Antibody side chains against the Terriglobus ribosomal protein S18-alanine N-acetyltransferase

The site on this acetyltransferase from Terriglobus posed a mixed chemical problem: its strands set glutamates beside valines and leucines, while a neighbouring loop offered small residues and exposed backbone. An antibody had to cover nonpolar surface without stranding charges or hydrogen-bonding groups. All structures and outcomes here came from computational prediction, and none was measured in a laboratory.

Target sequence: MIVRPASAADTDDVLAMIRAVPDLPQWGREALAVTTFGVRSAGAPVRRLLVAEDGGKLAGFVQFVVLLDEAELEGMAVQRACRGQGVGRLLLQHAVEIVRADGATRFHLEVRRSNEAALQLYRSAGFVEVGARRSYYAQPVEDALLLQLSLAKNG

Starting antibody Fv: VH: EVQLQQSGAELVRPGSSVKISCKGSGYTLTDYAINWVKQRPGQGLEWIGQIDLEDGLTNYNGKFKGKATLTADKSSSTAYMQLSSLTSEDSAVYFCASPHYSRPGVLDFWGQGTSVTVSS VL: DIVLTQSPASLTVSLGQRATISCRASESLGGPRIQLFHWYQQKPGQPPKLLIYRASILASGIPARFSGSGSRTDFTLTINPVEADDVATYYCQQGNFIPPTFGGGTKLEIK

Modelled complex:
């Protein structure tokens, strides 16, 4: 199992994973192409997409953004057949290391209040609850918990 | 406080070129990019591109590649936009805009606009 | 490009009433914390003026009767109460994805 930056060849598999998880932002090809091909603009946030691969087959992805000293996890999913094997933890660990290296001192995310598996993963990585957004999710309507990881400064 | 002063109105012929300027004052413009935005009469806003005054790096909206050319003179804190091969579709007010240094990607400061009229 | 669809295209309200302007993005603009989604006000003959940045943060000097909310694809600008000085066109803008794009505008008028 390796974690690497996504390439254009990964787009269809990542889209399929996004569509399988309705709580994720439902991005299309255009949004992923900007992230995947590394299109950059001065003053724009730096967005990254990582995939987890095992034997040439994608097991999961994580997408996150860095702006100044803040970072936010925008989406993460693991293939159903690959769940329970630590793929989500591996993806999250790589994301944390990258956002720290990019200079972020805070790493944010949101998660459906009832998503106990995701909450356990994020809490085990040191994320703590810092707020909530009412009725953020649909089908069913449910609040999001807002979690944050404080990152140690190098200096 | 930051101020962006643009050059005056232009009346030009189809097929020609025009170059408009945006001069900044109030703090060092080399810290952030100058953005250019088009507004046709009675219509909305379109982002044309940006130029970083420190290193001259440009990014263009693909719609305006080949139409707009962004340059800068760091020593005078002035950004320029040249529009080439003008047609009636280029008749518009053109704004320059710049972010506050603490809010990249946010257009805090705007020039007064430069009207370009393409008339045969 | 990310398409921003504003509704309504024009809005007429009475002084002292609430005005609500919606903006919907064709792609999610990310999570609730890092949102490069902004609102501008433009009066005739003037450049746009920043009202709200990052969906909900008031720009300097903007009165508290302006507020913004929203996330992912659905964003709202609220003016409450509407005052005479608010007659203008309002634009949403996203900077999450290149190129930055603007909504088509909403013209606010007072009865």
């Amino acid at each position: 199992m390796i974690v690497r930056p996504a390439s254009a060849a990964d787009t269809d598999d990542v889209l399929a994973m996004i569509r399988a998880v309705p709580d994720l932002p439902q991005w299309g090809r255009e949004a992923l192409a900007v992230t995947t091909f590394g299109v950059r603009s001065a003053g724009a946030p730096v967005r990254r997409l990582l995939v987890a691969e095992d034997g040439g087959k994608l097991a999961g992805f994580v997408q996150f953004v860095v702006l100044l000293d803040e970072a936010e996890l925008e989406g993460m999913a693991v293939q159903r057949a690959c769940r329970g094997q630590g793929v989500g933890r591996l993806l999250l660990q790589h994301a944390v290391e990258i956002v720290r290296a990019d200079g972020a001192t805070r790493f944010h995310l949101e998660v459906r209040r009832s998503n106990e598996a995701a909450l356990q993963l994020y809490r085990s990585a040191g994320f703590v609850e810092v707020g909530a957004r009412r009725s953020y999710y649909a089908q069913p309507v449910e609040d999001a918990l807002l979690l944050q990881l404080s990152l140690a400064k190098n200096g | 406080e930051v101020q962006l002063q643009q050059s005056g109105a232009e009346l030009v012929r189809p097929g020609s070129s025009v170059k408009i300027s945006c001069k900044g004052s109030g703090y060092t413009l080399t810290d952030y990019a100058i953005n250019w935005v088009k507004q046709r009469p009675g219509q909305g806003l379109e982002w044309i591109g940006q130029i970083d005054l420190e290193d001259g790096l440009t990014n263009y909206n693909g719609k305006f590649k080949g139409k707009a050319t962004l340059t800068a003179d760091k020593s005078s804190s002035t950004a320029y936009m040249q529009l080439s091969s003008l047609t009636s579709e280029d008749s518009a007010v053109y704004f320059c805009a710049s972010p506050h240094y603490s809010r990249p990607g946010v257009l805090d400061f705007w020039g007064q606009g430069t009207s370009v009229t393409v008339s045969s | 490009d990310i398409v921003l669809t504003q509704s309504p295209a024009s809005l007429t309200v009475s002084l002292g009433q609430r005005a609500t302007i919606s903006c919907r993005a064709s792609e999610s603009l990310g999570g609730p914390r890092i949102q490069l989604f902004h609102w501008y006000q433009q009066k005739p003959g003037q450049p746009p003026k920043l009202l709200i940045y990052r969906a909900s943060i008031l720009a300097s000097g903007i009165p508290a009767r302006f507020s913004g909310s929203g996330s992912r694809t659905d964003f709202t600008l609220t003016i409450n109460p509407v005052e005479a000085d608010d007659v203008a066109t309002y634009y949403c803008q996203q900077g999450n994805f290149i190129p930055p794009t603007f909504g088509g505008g909403t013209k606010l008028e007072i009865k």

Numbering runs sequentially along each chain. Antibody residues are marked heavy or light, and all others belong to the target.

The first step, heavy Gln50Asn/Asn59Tyr, ranked level with the starting design and was not kept. Heavy Gln50 had hydrogen-bonded to Ser41 and the Ala42 backbone, which the shorter asparagine only grazed. The tyrosine retained contact with Ser41, lay against Arg40 and bonded to its backbone, so loss and gain may have cancelled.

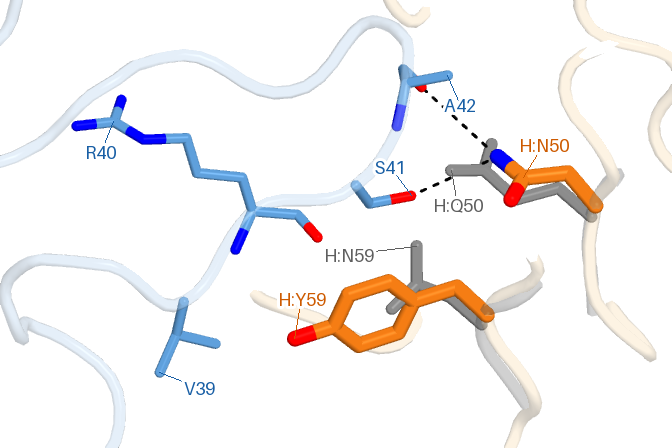
Heavy Gln50Asn/Asn59Tyr near Arg40, Ser41 and Ala42, with old side chains gray, new ones orange and target residues blue. Each close-up shows one of several predicted models, with close polar atoms joined by dashes; some don't hold up in repeat predictions, and the text doesn't count them.

Heavy Gln50Tyr with light Asn96Leu was predicted to bind worse than the start. The tyrosine met Phe37 and Gly38 instead of Ser41 and Ala42, while the leucine touched Arg47 without the earlier backbone hydrogen bond. The antibody shifted, and heavy CDR-H3 lost contacts with Gly43. Perhaps the ring was too bulky, though either replacement could have been responsible.

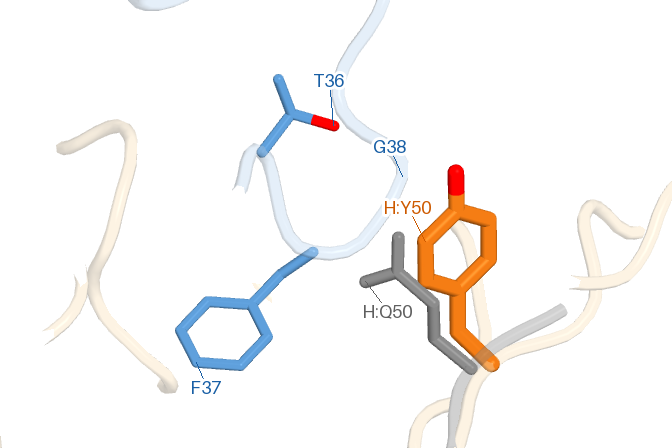
Heavy Gln50Tyr near Thr36, Phe37 and Gly38, with the old binder laid onto the new pose.

Light Ser28Gly/Arg33His, both in CDR-L1, left predicted binding about the same and was set aside. Glycine gave up packing on Pro25 and Trp27 but preserved the backbone bond to Trp27. Histidine maintained the arginine's contacts with Glu72 and His108 and added a hydrogen bond to Glu70, suggesting that arginine was not essential there.

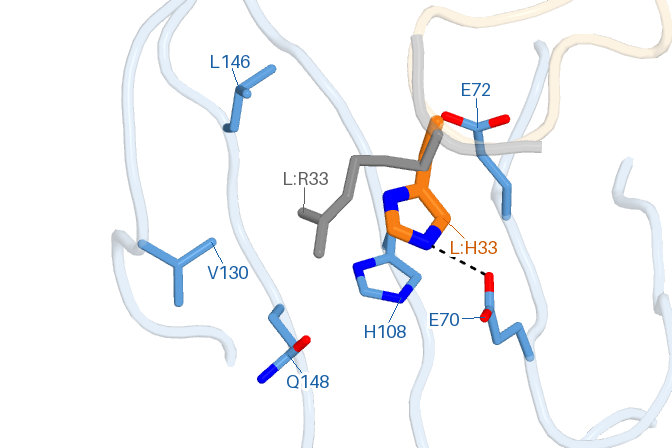
Light Arg33His with Glu70, Glu72 and His108.

Next, light Arg33Lys/Ile34Thr underperformed the start in silico. Lysine lacked the hydrogen bond to His108. Light Ile34 had rested on Val65, Leu67 and the stretch from Glu70 to Glu72, whereas threonine gained a hydrogen bond to Glu72 but no longer covered Glu70 or Ala71. A smaller, more polar side chain plausibly suited this largely nonpolar patch less well, although the two effects were not separated.

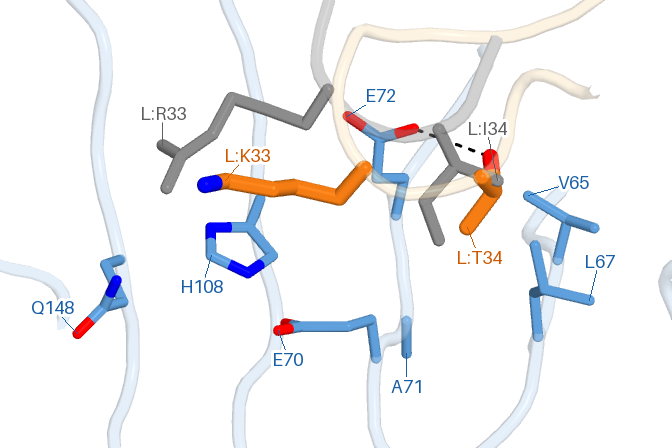
Light Arg33Lys/Ile34Thr among Val65, Leu67, Glu70, Ala71, Glu72 and His108.

Light Leu36Arg/Arg54Ser was predicted to weaken binding sharply. The model could not place the antibody reliably, so only the old contacts offered clues. The step put a charge where light Leu36 had lain on the nonpolar ring of Pro45, and removed the salt bridge from light Arg54 in CDR-L2 to Glu70.

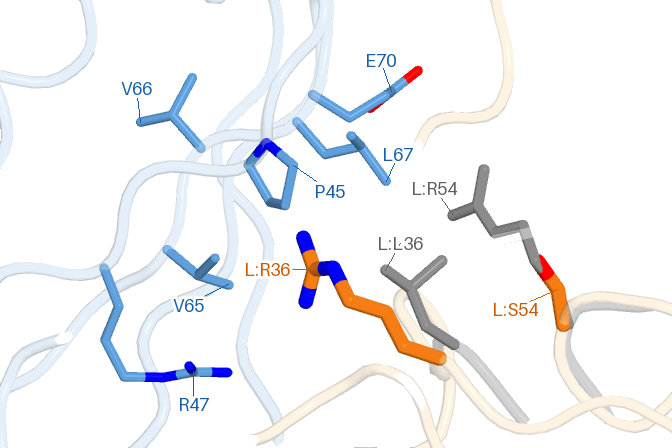
Light Leu36Arg/Arg54Ser with Pro45, Leu67 and Glu70.

Heavy Pro104Thr, made alone in CDR-H3, ranked lower than the start. The proline had packed against Gly43, Leu67 and Leu68, while threonine left Leu68 and reached Ala44 and Pro45. The pose moved, breaking the hydrogen bonds from heavy Gln50 to Ser41 and from heavy Gly105 to Gly43. Proline restricts the backbone and may have held this loop in a fitting shape.

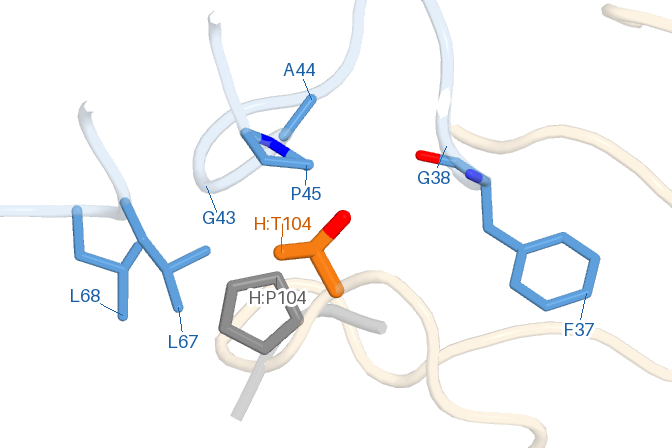
Heavy Pro104Thr near Gly43, Ala44, Pro45, Leu67 and Leu68.

With heavy Asn59Glu, predicted binding was essentially unchanged, and the start remained the best design so far. The glutamate exchanged contact with Ser41 for a salt bridge to Arg40, while the bond between heavy Gly105 and Gly43 disappeared. Charge pairs must compete with water, which may explain why this one brought no net benefit.

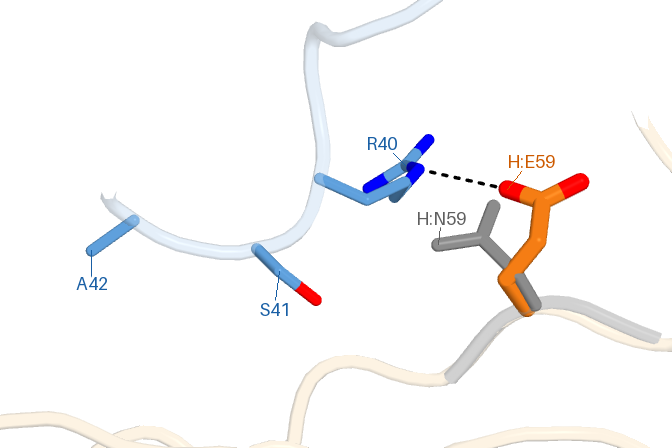
Heavy Asn59Glu beside Arg40, Ser41 and Ala42.

Heavy Asn59Gln with light Ile34Trp ranked far lower. No dependable arrangement of the complex emerged. Because heavy position 59 had tolerated tyrosine and glutamate, the likelier cause was the large indole crowding the space that isoleucine had filled against Val65, Leu67 and Ala71.

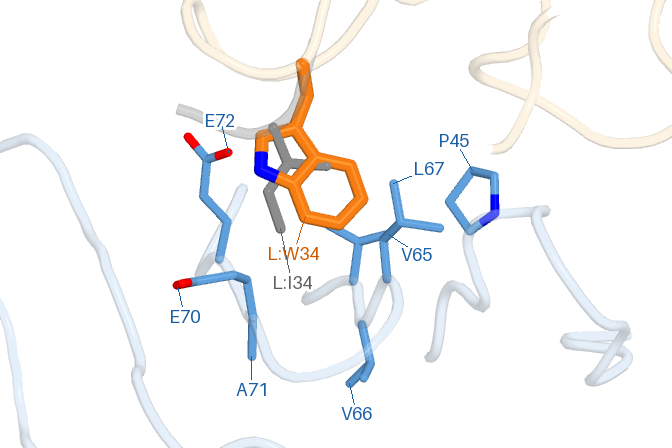
Light Ile34Trp with Val65, Leu67, Ala71 and Glu72.

Heavy Gly105Tyr with light Pro32Tyr was predicted to strengthen binding, and both replacements were carried forward. The heavy tyrosine traded glycine's backbone bond to Gly43 for packing on Gly43, Leu67 and Leu68. Light Pro32 had touched Glu110, Arg133 and Tyr136; its successor lay against Arg133 and Leu146 and made a backbone bond to Glu72. Light Arg33 also gained a salt bridge to Glu70. Covering leucines with aromatic rings probably helped, but neither tyrosine was tested alone.

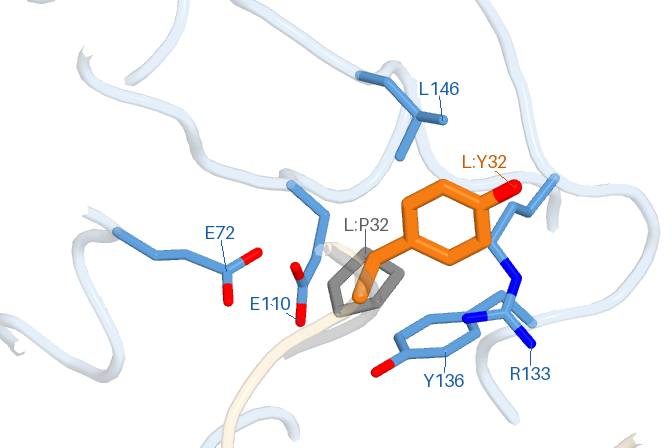
Light Pro32Tyr among Glu72, Glu110, Arg133, Tyr136 and Leu146.

Light Ser28Ile/Arg54Tyr heavily underperformed that double-tyrosine design in silico. Isoleucine stayed on Pro25 and formed a backbone bond to Trp27, but the new tyrosine touched Leu67 in place of pairing with Glu70. The antibody moved, and heavy Gln50 left Ala42. As with light Arg54Ser, the missing salt bridge was a reasonable suspect.

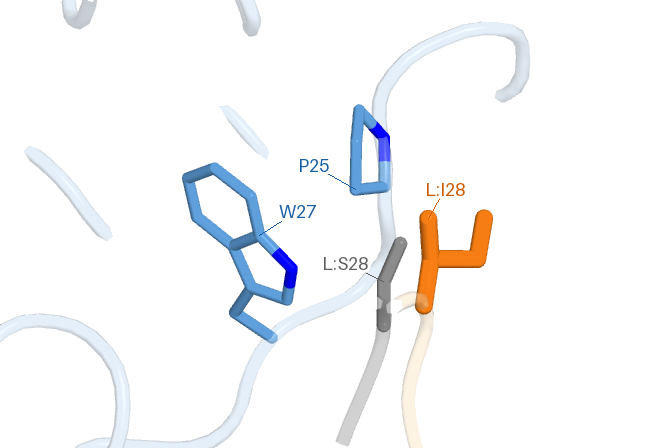
Light Ser28Ile beside Pro25 and Trp27.

Light Gly31Ser/Leu36Ile was predicted to bind much worse than the best design so far. Serine hydrogen-bonded to Glu72, which glycine had only brushed. Isoleucine kept Pro45 but lost the contact that light Leu36 had by then made with Leu67. These small differences hardly explained so large a drop; CDR-L1 may have needed glycine's backbone freedom or leucine's shape.

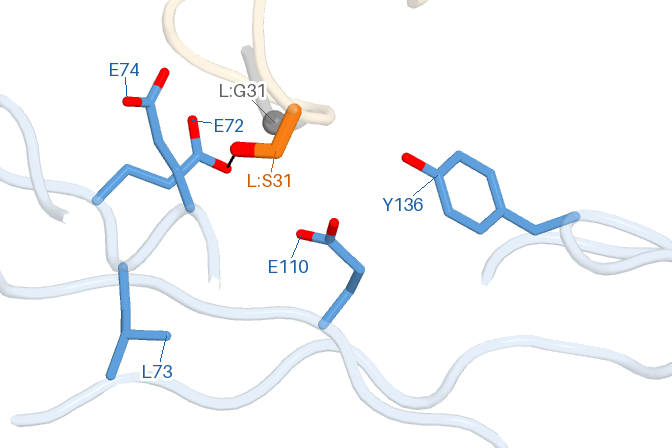
Light Gly31Ser near Glu72, Glu74 and Glu110.

The single replacement light Phe37Met outperformed the best design so far in silico and was retained. Neither side chain touched the target consistently, so contacts did not account for the gain. A flexible methionine might have let the neighbouring loops settle differently.

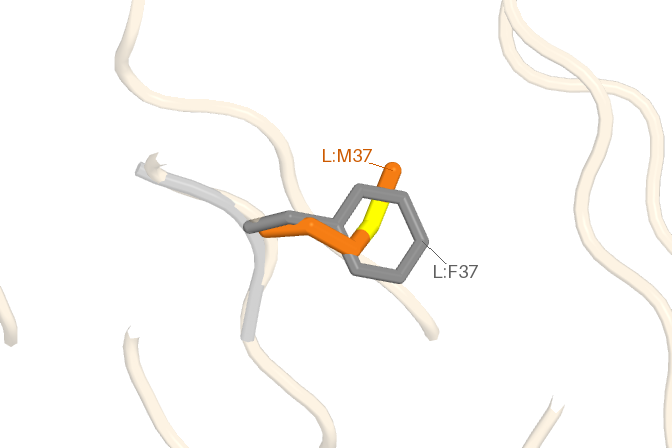
Light Phe37Met, with no target residue close enough to be drawn.

Light Arg33Phe/Ile98Leu ranked about even with the methionine design and was not adopted. Phenylalanine gave up the salt bridge to Glu70 but removed a positive charge near Arg106, kept the backbone bond to Glu72 and packed on Glu72, His108 and Leu146. In CDR-L3, leucine reached Val39 and Ser41, where isoleucine had by then no stable contact. The extra packing may only have offset the lost charge pair.

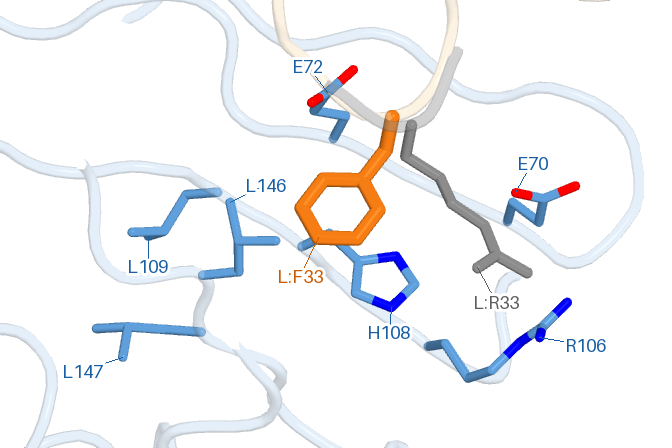
Light Arg33Phe with Glu70, Glu72, Arg106, His108 and Leu146.

Light Arg33Phe/Pro100His was predicted to bind better than the methionine design, and both replacements were kept. The phenylalanine made the same exchanges as before, and histidine just brushed Ala44, where proline had no lasting contact. Heavy Asn59 gained a hydrogen bond to Ser41 and light Glu27 one to the Ala31 backbone, while light Asn96 lost its bond to Arg47. Since the phenylalanine had brought no gain alongside light Ile98Leu, its partner seemed to matter, possibly by adjusting CDR-L3.

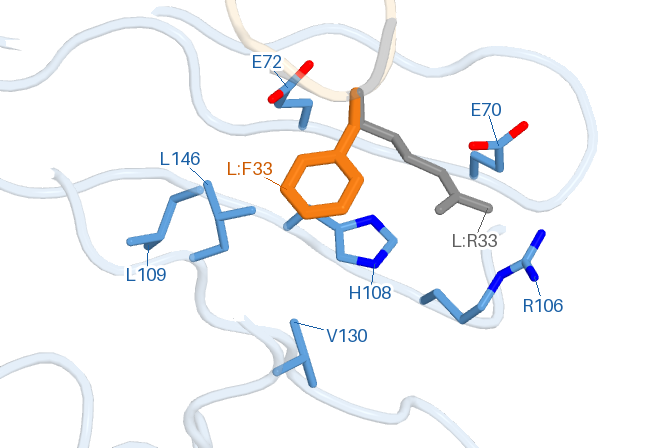
Light Arg33Phe near Glu72, Arg106, His108, Val130 and Leu146.

That design was the best overall, combining heavy Gly105Tyr with light Pro32Tyr/Arg33Phe/Phe37Met/Pro100His. It ranked far higher than the start, and its interface was predicted with confidence.

Final antibody Fv: VH: EVQLQQSGAELVRPGSSVKISCKGSGYTLTDYAINWVKQRPGQGLEWIGQIDLEDGLTNYNGKFKGKATLTADKSSSTAYMQLSSLTSEDSAVYFCASPHYSRPYVLDFWGQGTSVTVSS VL: DIVLTQSPASLTVSLGQRATISCRASESLGGYFIQLMHWYQQKPGQPPKLLIYRASILASGIPARFSGSGSRTDFTLTINPVEADDVATYYCQQGNFIPHTFGGGTKLEIK

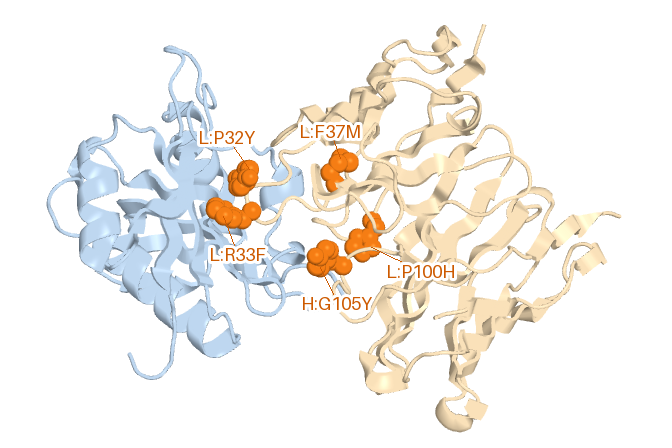
The whole final complex, with the target pale blue, the binder pale orange and side chains that differ from the start as orange spheres.

For this target, the predictions favored nonpolar cover over the strands, supported by polar anchors. That meant aromatic rings at heavy 105 against Leu67 and Leu68, at light 32 against Arg133 and Leu146, and at light 33 against His108 and Leu146, although light 33 also tolerated histidine. They favored keeping heavy Pro104, light Gly31 and the medium-sized aliphatic light Ile34 and Leu36, with the CDR-L1 backbone bonded to Glu72. Light Arg54 paired with Glu70, and heavy Gln50 had the reach to bond to Ser41 and Ala42. Light Arg72, paired with Glu110, and light Phe97, against Ala31 and Arg47, persisted but were never varied. Heavy 59 was permissive, and methionine was preferred to phenylalanine at light 37.

The predictions argued against threonine at heavy 104 and, less certainly because the replacements came in pairs, against a bulky ring at heavy 50, a smaller polar or much larger residue at light 34, charge or beta-branching at light 36, and removing light Arg54. An added hydrogen bond or salt bridge was not by itself a sign of better predicted binding.